# Mutating a minibinder against a PEBP-like protein from Pleosporales

Target sequence: MSSPSESMDKVIKTTSPNLKLSFPNATVTTPGPKLSKQDSRPAPTLFLKLPTPSKTYFSISLDPDAPFPSFPFLGPVLHTLQTDLTAQGEADGEGWVKLSGSGKPLAPWVRPGPPGISAPHRYVFLVWEQPEGLTEERIRKEMGWGEQVGLMARMRWNQSGFEGRFGLGDVVGGNWFVCG

Starting binder sequence: GKHGGSTEEELEILYKFIEEFVKEFKRAYRKKKGNPPDFDDLDDMKKLAKKVFKKVFARFEKNEEISRELKEAFRRFEEEFFKFLEKEFERNR

Predicted structure:
């Protein structure tokens, strides 16, 4: 049984997040809004507040509530794992800078689709400054992953173990929404 | 996409399976013992769950192409559901 992640708990408890999620038809700035399955289907664009110039960022998103919040035995489910995010362009009037990736995420966004009989699930996004030693190649090797990061690799995701293995520091941005 | 769908499609199928299982288990339980579930006889509950699992599993195999990975996920759900029943039985002792 995987332990709850301290990083995930900190993000869920945050009231003034440093991460904004931008979907074509919805924006998550204040944590915890409810988004439809349709609005959250595409991968969101990530905006980080006043990021350090010339740093690379790393992002993970998790659903801790699968298949049901009352019985979350499949959770956390890994919805995204993306390396090599960089700040792009100037900060806007509120200090948000777009993060862009160089290619397809190592684990691409899997859209929210909680069971119809379930209460809404949380979808928690976490961003770190990417450690120099963290690469897609190393992650694939250490995790034993092939070309595709499939269902079995994503279920019962051990976030605290991953953070320890790859030397992730403190989360620099996080936010979340619910769907269902 | 019948070579096994995307991970997104497979998770959706897994959730449909779990939803159908829960609905069928609740329906079968009401028919036999009433509502809400009575956890006084763990063996009867496990037998009922196993019967419902086989029924729902067969339904899904007939209606959708199910990858080996997805079949493993269905069976993992069955294992976790049995653990859930065992915990609820102990809690209600």
């Amino acid at each position: 049984m995987s332990s709850p992640s301290e990083s995930m708990d900190k993000v869920i408890k945050t009231t003034s997040p440093n991460l904004k999620l931008s979907f074509p038809n919805a924006t998550v700035t204040t944590p915890g809004p409810k988004l439809s399955k349709q609005d959250s289907r595409p991968a969101p664009t990530l905006f980080l507040k006043l990021p350090t110039p010339s740093k690379t960022y790393f992002s993970i998103s998790l659903d801790p509530d699968a298949p049901f919040p009352s019985f979350p035995f499949l959770g956390p489910v890994l919805h995204t794992l993306q390396t090599d995010l960089t700040a792009q362009g100037e900060a806007d009037g509120e200090g948000w800078v777009k993060l862009s990736g160089s290619g397809k995420p190592l684990a691409p966004w899997v859209r929210p689709g909680p069971p119809g009989i379930s209460a809404p699930h949380r979808y928690v996004f976490l961003v770190w400054e990417q450690p120099e030693g963290l690469t897609e190649e190393r992650i694939r090797k250490e995790m034993g992953w092939g070309e595709q990061v499939g269902l079995m690799a994503r279920m019962r995701w051990n976030q605290s173990g991953f953070e320890g293995r790859f030397g992730l520091g403190d989360v620099v941005g996080g936010n979340w929404f619910v769907c269902g | 996409g019948k070579h096994g769908g995307s991970t997104e499609e497979e998770l959706e199928i897994l959730y449909k399976f779990i939803e159908e299982f829960v609905k069928e288990f609740k329906r079968a339980y009401r028919k036999k013992k009433g509502n809400p579930p009575d956890f006084d006889d763990l063996d009867d509950m496990k037998k009922l769950a196993k019967k419902v699992f086989k029924k729902v599993f067969a339904r899904f195999e007939k209606n959708e192409e199910i990858s080996r990975e997805l079949k493993e996920a269905f069976r993992r759900f069955e294992e976790e559901f049995f653990k859930f029943l065992e915990k609820e039985f102990e809690r209600n002792r």

All structures and effects described here come from computation rather than experiment.

## Trial 1: tyrosine 15 to arginine, phenylalanine 77 to methionine

Tyr15, in the binder's first helix, lies against target Ala66, Pro67, Gly113, Pro114 and Pro115. Phe77, in its third helix, meets target Phe73. Under these mutations, predicted binding is far worse.

The variant cannot be placed reliably on the target. Rings stack well against prolines and other rings, so either loss could matter.

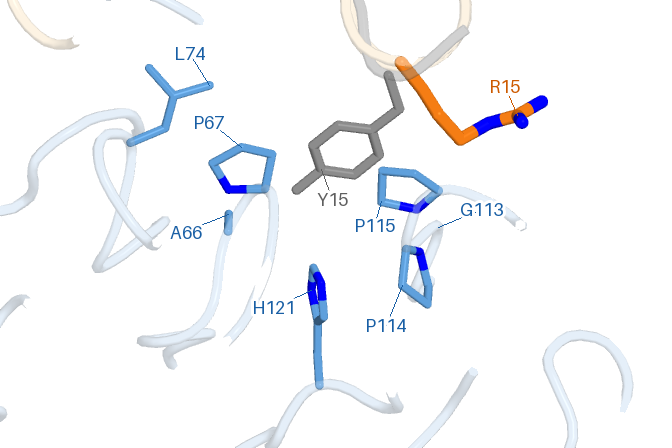
Tyrosine 15 to arginine near target Pro67 and Pro115, with the old side chain gray, the new one orange and target residues blue. These views use one predicted model apiece and draw its polar contacts as dashes; the text goes by what most predictions agree on, which may be fewer bonds.

## Trial 2: glutamate 10 to valine, glutamate 12 to tryptophan, valine 22 to leucine, glutamate 69 to methionine

In helix 1, Glu10 grazes target Leu151, Glu12 forms a salt bridge with target Arg111, and Val22 contacts target Phe68 and Ile117. Glu69, in helix 3, hydrogen-bonds to the backbone of target Leu151 and Met152. Judged against the starting design, these mutations confer greatly diminished predicted binding.

Val10 reaches Leu151 and Trp12 rests on Arg111 and Gly113, but Leu22 loses Ile117 and Met69 has no stable partner. The added packing apparently cannot repay the lost contacts.

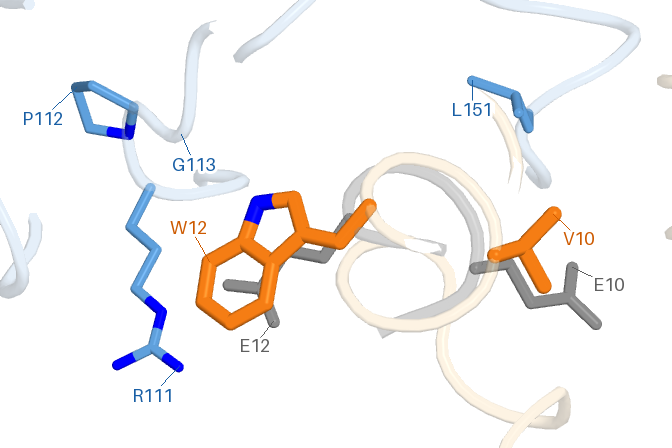
Glutamate 12 to tryptophan and glutamate 10 to valine, with target Arg111, Gly113 and Leu151.

## Trial 3: threonine 7 to asparagine, glutamate 10 to arginine, tyrosine 15 to glutamate, phenylalanine 81 to asparagine

Binder Thr7, early in helix 1, touches target Val110 and Arg154, and Tyr15 covers the target's prolines. Glu10 and Phe81 (helix 3) only brush target Leu151 and Phe71, respectively. Incorporating these mutations is expected to reduce affinity sharply.

No dependable binding arrangement emerges. Placing a charge against nonpolar prolines is one plausible cause.

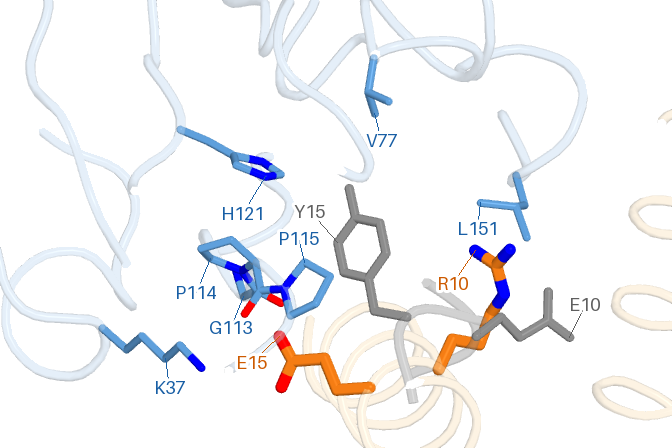
Tyrosine 15 to glutamate and glutamate 10 to arginine, overlaid on the earlier pose near target Pro115 and Leu151.

## Trial 4: glutamate 8 to leucine, isoleucine 18 to valine

In helix 1, Glu8 touches target Val110 and holds target Arg111 by a salt bridge and a backbone hydrogen bond. Ile18 sits on target Pro67 and Phe68. Predicted binding by this variant trails that of the starting design.

Leu8 keeps the packing but neither polar bond, while Val18 meets the same partners with less bulk. Either change might be responsible.

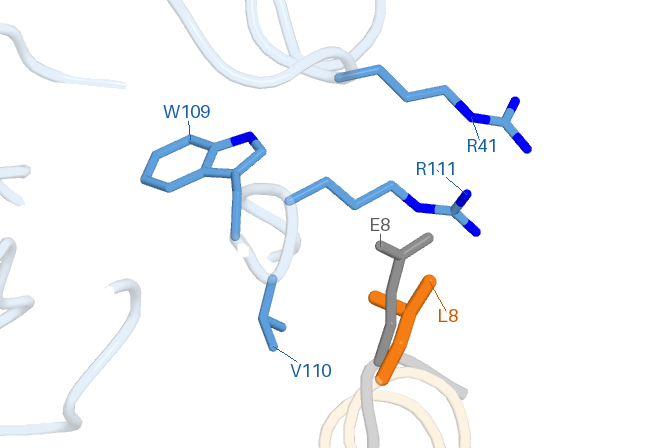
Glutamate 8 to leucine beside target Val110 and Arg111.

## Trial 5: glutamate 12 to aspartate, alanine 73 to leucine

Binder Glu12 pairs with target Arg111, while Ala73, in helix 3, scarcely reaches target Leu151, Met152 and Met155. Under these mutations, modelled binding is better, and the variant becomes the best design so far.

Asp12 preserves the salt bridge, and Leu73 settles against Leu151 and Met152. Binder Leu14 and Glu80 also gain contacts with target Leu74 and Phe71, respectively. Filling a hydrophobic gap is the likely benefit, though neither mutation is tested alone.

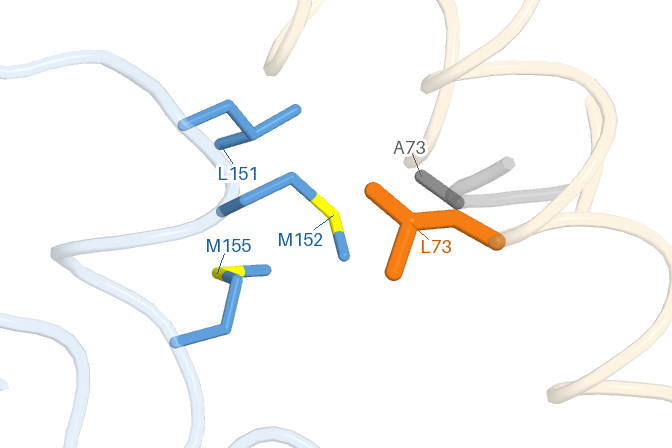
Alanine 73 to leucine beside target Leu151, Met152 and Met155.

## Trial 6: tyrosine 15 to histidine, glutamate 69 to tyrosine

Binder Tyr15 spans the proline patch, and Glu69 now touches just target Met152. Judged against the best design so far, these mutations confer much weaker predicted binding.

Tyr69 contacts Leu151 and Met152, hydrogen-bonding to the latter's backbone. His15 bonds to the target's Gly113 backbone and keeps Pro115 but loses Ala66, Pro67 and Pro114, suggesting that its smaller ring covers too little.

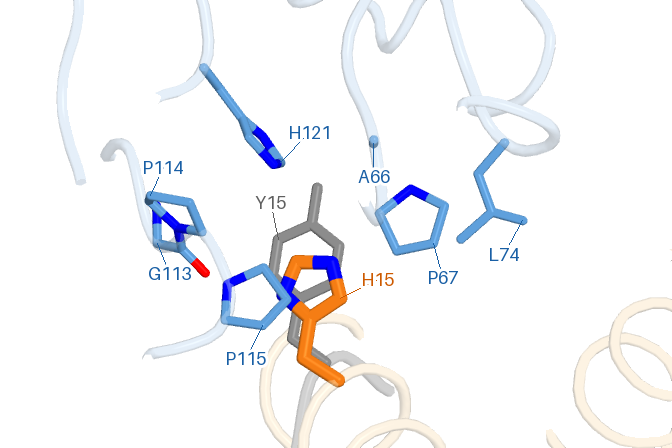
Tyrosine 15 to histidine near target Pro67, Gly113 and Pro115.

## Trial 7: histidine 3 to glutamate, glycine 4 to alanine

Both residues lie at the start of helix 1, without lasting target contacts. Incorporating these mutations is predicted to leave affinity essentially unchanged, and they are not kept.

Glu3 only skims target Lys104 and Ala4 finds no partner, so the interface gains little.

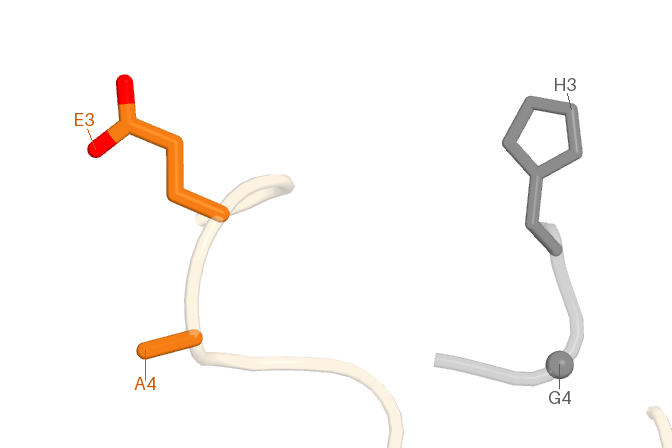
Histidine 3 to glutamate and glycine 4 to alanine, with the old binder overlaid on the new pose and no target residue close enough to draw.

## Trial 8: glutamate 8 to aspartate, leucine 11 to aspartate, aspartate 12 to tyrosine, isoleucine 18 to leucine

Along helix 1, Glu8 and Asp12 pair with target Arg111, Leu11 meets target Leu151, and Ile18 meets target Pro67 and Phe68. Computed binding by this variant falls far behind that of the best design so far.

Its position on the target is uncertain. Burying a charge at position 11 and removing the acid at 12 could both contribute.

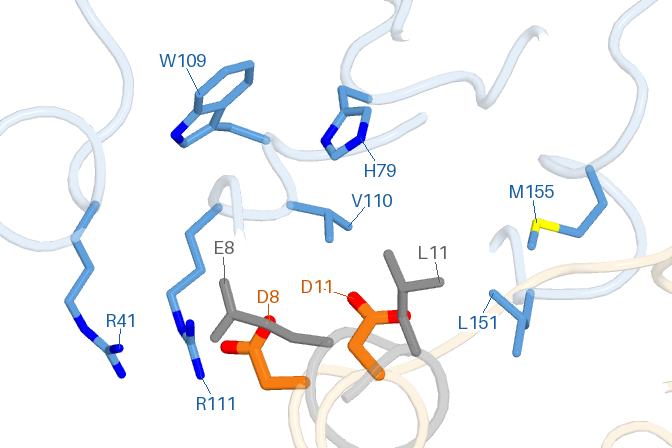
Glutamate 8 and leucine 11 to aspartate, overlaid on the earlier pose near target Arg111 and Leu151.

## Trial 9: glutamate 19 to aspartate, valine 22 to isoleucine, glutamate 80 to arginine, phenylalanine 81 to isoleucine

In helix 1, Glu19 hydrogen-bonds to the backbone of target Gly116 and Ile117, and Val22 touches target Phe68 and Ile117. In helix 3, Glu80 contacts target Phe71 and Phe73, and Phe81 contacts Phe71. Under these mutations, predicted binding is worse.

Asp19 keeps its bonds, but Ile22 loses Phe68, and Arg80 and Ile81 lose Phe71. Arg80 also approaches target Arg156, so repulsion may add to the cost.

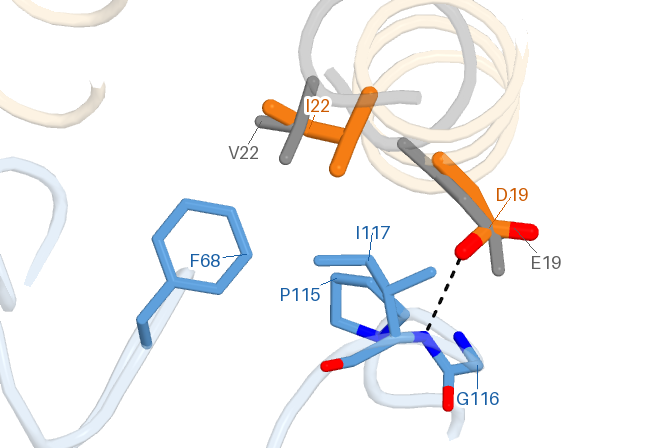
Glutamate 19 to aspartate and valine 22 to isoleucine, with target Phe68, Gly116 and Ile117.

## Trial 10: histidine 3 to glutamate, glutamate 8 to alanine

Binder His3 has no regular partner, whereas Glu8 grips target Arg111. Judged against the best design so far, these mutations confer no appreciable change in predicted binding, and neither is retained.

Glu3 stays unengaged, and Ala8 merely touches Arg111. Glu8's polar bonds therefore seem dispensable, perhaps because binder Asp12 still pairs with that arginine. This also casts more suspicion on Val18 in trial 4.

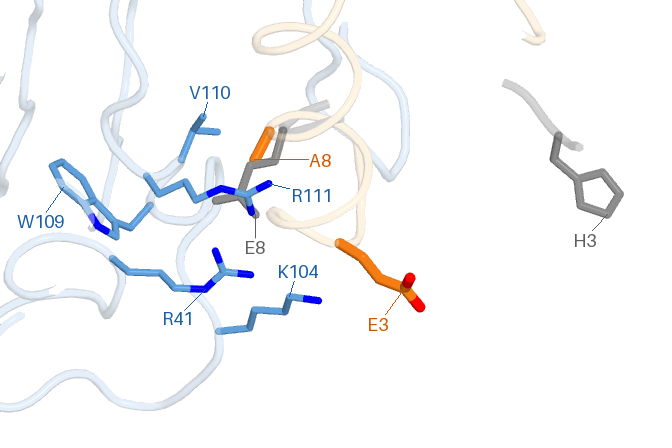
Glutamate 8 to alanine and histidine 3 to glutamate, with target Lys104, Val110 and Arg111.

## Trial 11: lysine 23 to aspartate, glutamate 69 to isoleucine

Lys23, in helix 1, grazes target Ile117, and binder Glu69 rests on target Met152. Incorporating these mutations is expected to reduce affinity.

Asp23 remains marginal, while Ile69 loses hold of the target. That lost contact may matter, as may the charge reversal at 23.

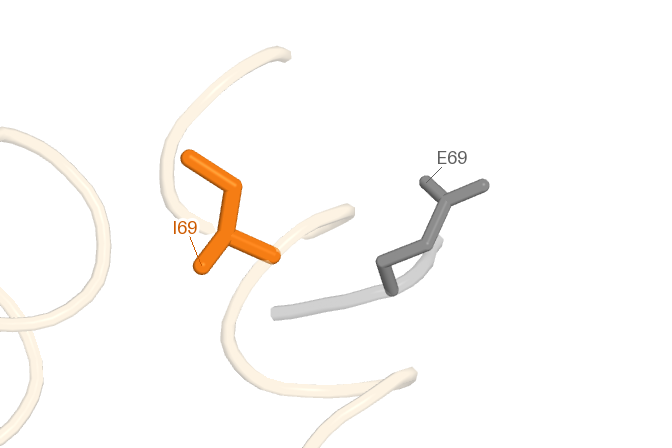
Glutamate 69 to isoleucine, with the old binder overlaid on the new pose and no target residue near enough to show.

## Trial 12: leucine 11 to tyrosine, phenylalanine 77 to arginine

Binder Leu11 contacts target Leu151, and binder Phe77 lies against target Phe71 and Phe73. This variant's modelled binding trails the best design so far by a wide margin.

Tyr11 keeps Leu151 and adds a hydrogen bond to target His79. Arg77, however, abandons both rings and sits beside the like-charged target Arg156. Binder Thr7, Tyr15 and Leu73 each lose a contact too, suggesting a wider disturbance.

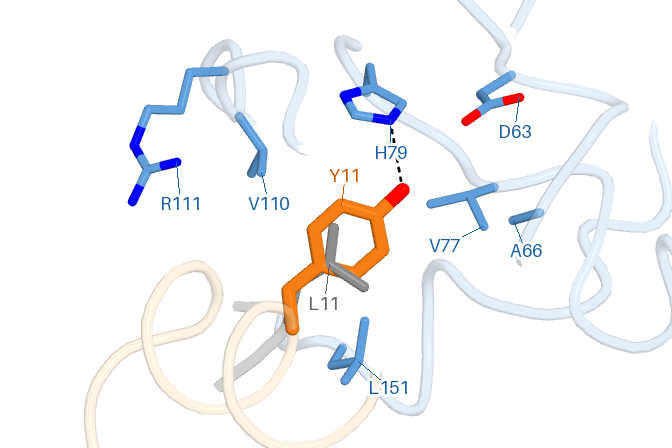
Leucine 11 to tyrosine near target His79 and Leu151.

## Trial 13: glutamate 80 to glutamine, phenylalanine 84 to tyrosine

In helix 3, Glu80 touches target Phe71 and Phe73, and Phe84 touches Phe71. Under these mutations, predicted binding is largely unaffected, and the best design so far stands.

Gln80 retains Phe73 and Tyr84 retains Phe71. Similar shapes probably preserve enough packing, even without the charge at 80.

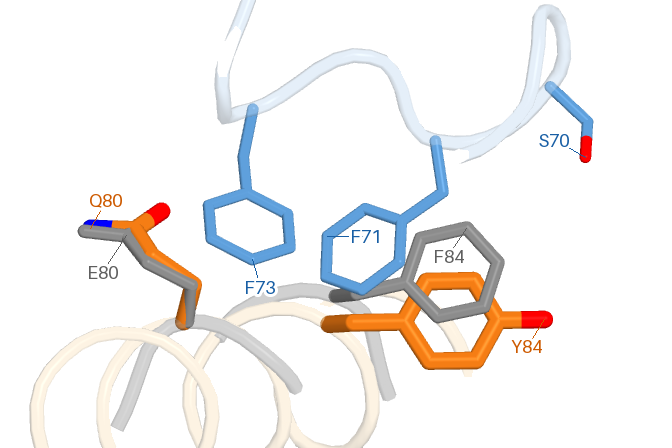
Glutamate 80 to glutamine and phenylalanine 84 to tyrosine, with target Phe71 and Phe73.

## Trial 14: tyrosine 15 to serine, valine 22 to glutamine

Binder Tyr15 covers the prolines, and Val22 bridges target Phe68 and Ile117. Judged against the best design so far, these mutations confer greatly diminished predicted binding.

Ser15 bonds to the target's Gly113 backbone but packs only against Pro115, and Gln22 loses Phe68. Contacts also slip elsewhere along helix 1. Again, a hydrogen bond seems a poor substitute for broad packing.

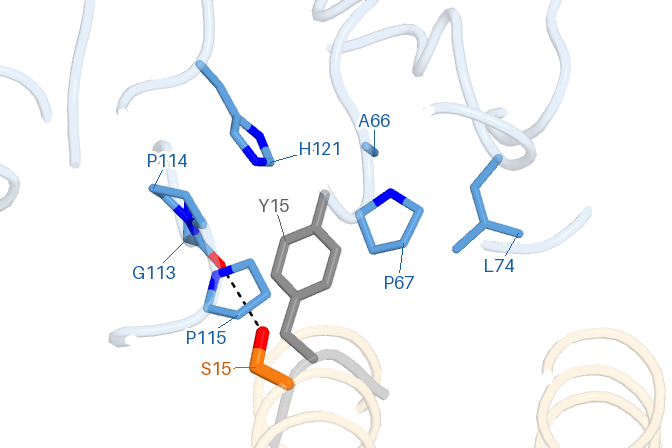
Tyrosine 15 to serine near target Pro67, Gly113 and Pro115.

## Trial 15: phenylalanine 53 to glutamate, glutamate 80 to leucine

Phe53, in helix 2, makes no sustained target contact, while binder Glu80 meets target Phe71 and Phe73. Incorporating these mutations is predicted to lower affinity.

Leu80 trades Phe71 for target Arg156, and Glu53 stays off the interface. The contacts offer no clear explanation, though losing Phe53 might unsettle the binder's fold.

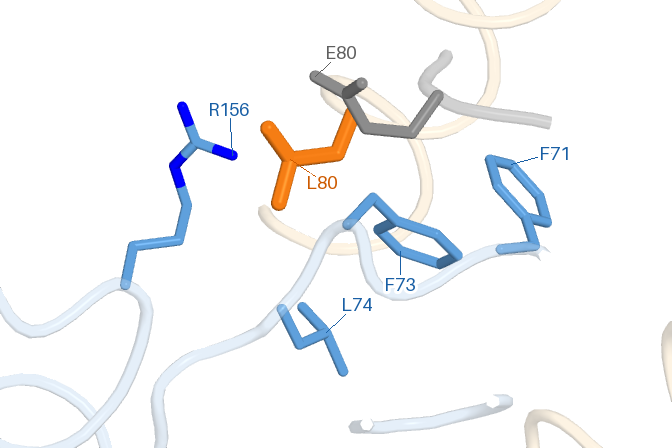
Glutamate 80 to leucine near target Phe71, Phe73 and Arg156.

## Trial 16: histidine 3 to glutamate, glycine 5 to glutamate, glutamate 65 to aspartate, arginine 76 to leucine

Binder His3 and Gly5 (helix 1) and Glu65 (a loop) lack stable target contacts. Arg76, in helix 3, sits near the similarly charged target Arg156. Predicted binding by this variant surpasses that of the best design so far, which it replaces.

Leu76 packs against target Phe73 and Arg156, and binder Glu72 gains target Met152. Glu3 forms a salt bridge with target Lys104 and touches Gln148, while Glu5 and Asp65 remain unengaged. Since Glu3 brings no gain in trials 7 and 10, replacing repulsion with packing at 76 is the likelier explanation, though it is not isolated.

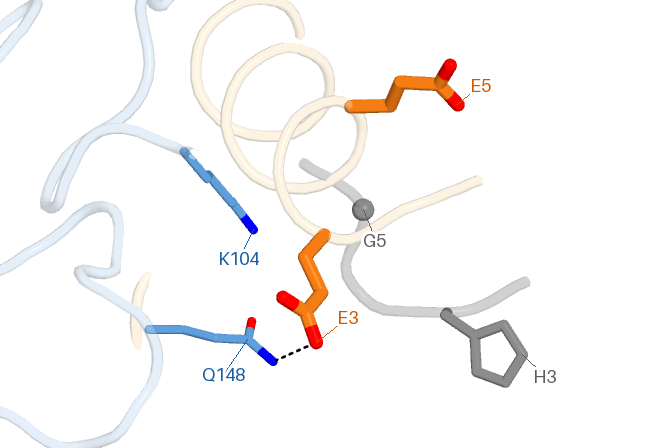
Histidine 3 and glycine 5 to glutamate near target Lys104 and Gln148, with the old binder overlaid on the new pose.

## Trial 17: leucine 14 to alanine, tyrosine 15 to phenylalanine, leucine 70 to arginine, leucine 76 to alanine

In helix 1, Leu14 contacts target Leu74 and Tyr15 covers the prolines. In helix 3, Leu70 meets target Leu151, and Leu76 meets target Phe73 and Arg156. Under these mutations, computed binding is far worse.

Phe15 keeps all of tyrosine's packing partners, but Ala14 and Arg70 disengage and Ala76 only brushes Arg156. The missing leucines probably account for the decline, though a role for tyrosine's hydroxyl cannot be excluded.

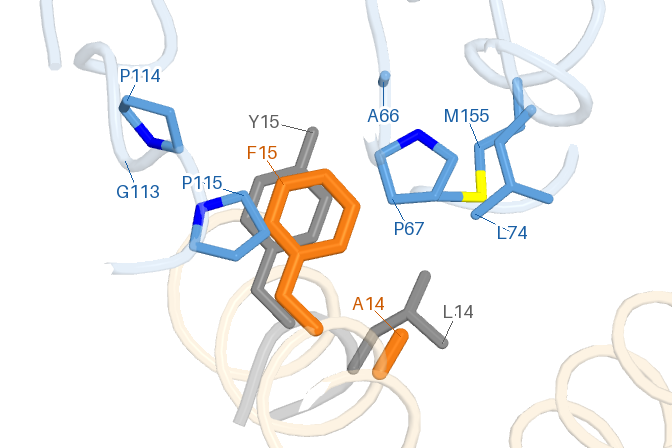
Tyrosine 15 to phenylalanine and leucine 14 to alanine, with target Pro67, Leu74 and Pro115.

## What the predictions favor against this target

The best design overall comes from trial 16 and carries its four mutations plus the two from trial 5. Its interface is confidently modelled, and its predicted binding is far better than the starting design's.

Final sequence: GKEGESTEEELDILYKFIEEFVKEFKRAYRKKKGNPPDFDDLDDMKKLAKKVFKKVFARFEKNEDISRELKELFRLFEEEFFKFLEKEFERNR

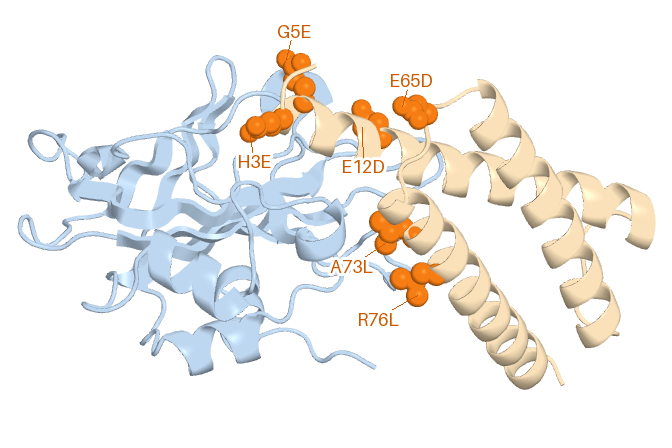
The final complex, with the target pale blue, the binder pale orange and side chains that differ from the start as orange spheres.

The predictions favor broad nonpolar contact from helices 1 and 3, although combined mutations make each position's role an inference. Helix 1 is best served by a large aromatic ring at 15, with tyrosine the best-supported choice, against target Pro67, Pro114 and Pro115. Leu11, Leu14, Ile18 and Val22 supply the surrounding packing. In helix 3, leucines at 70 and 73 suit the target's Leu151 patch, while Leu76, Phe77 and an aromatic residue at 84 cover target Phe71 and Phe73.

Among polar residues, the favored designs keep an acid at 12 for target Arg111, an acid at 19 for the target's Gly116 and Ile117 backbone, and glutamate at 69. Glu8 and the charge at 80 appear more negotiable.

The predictions argue against small or charged residues at 15, charges at 11 or 70, and shrinking the interface leucines. They also disfavor arginine at 76, 77 or 80, where it faces the target's Arg156.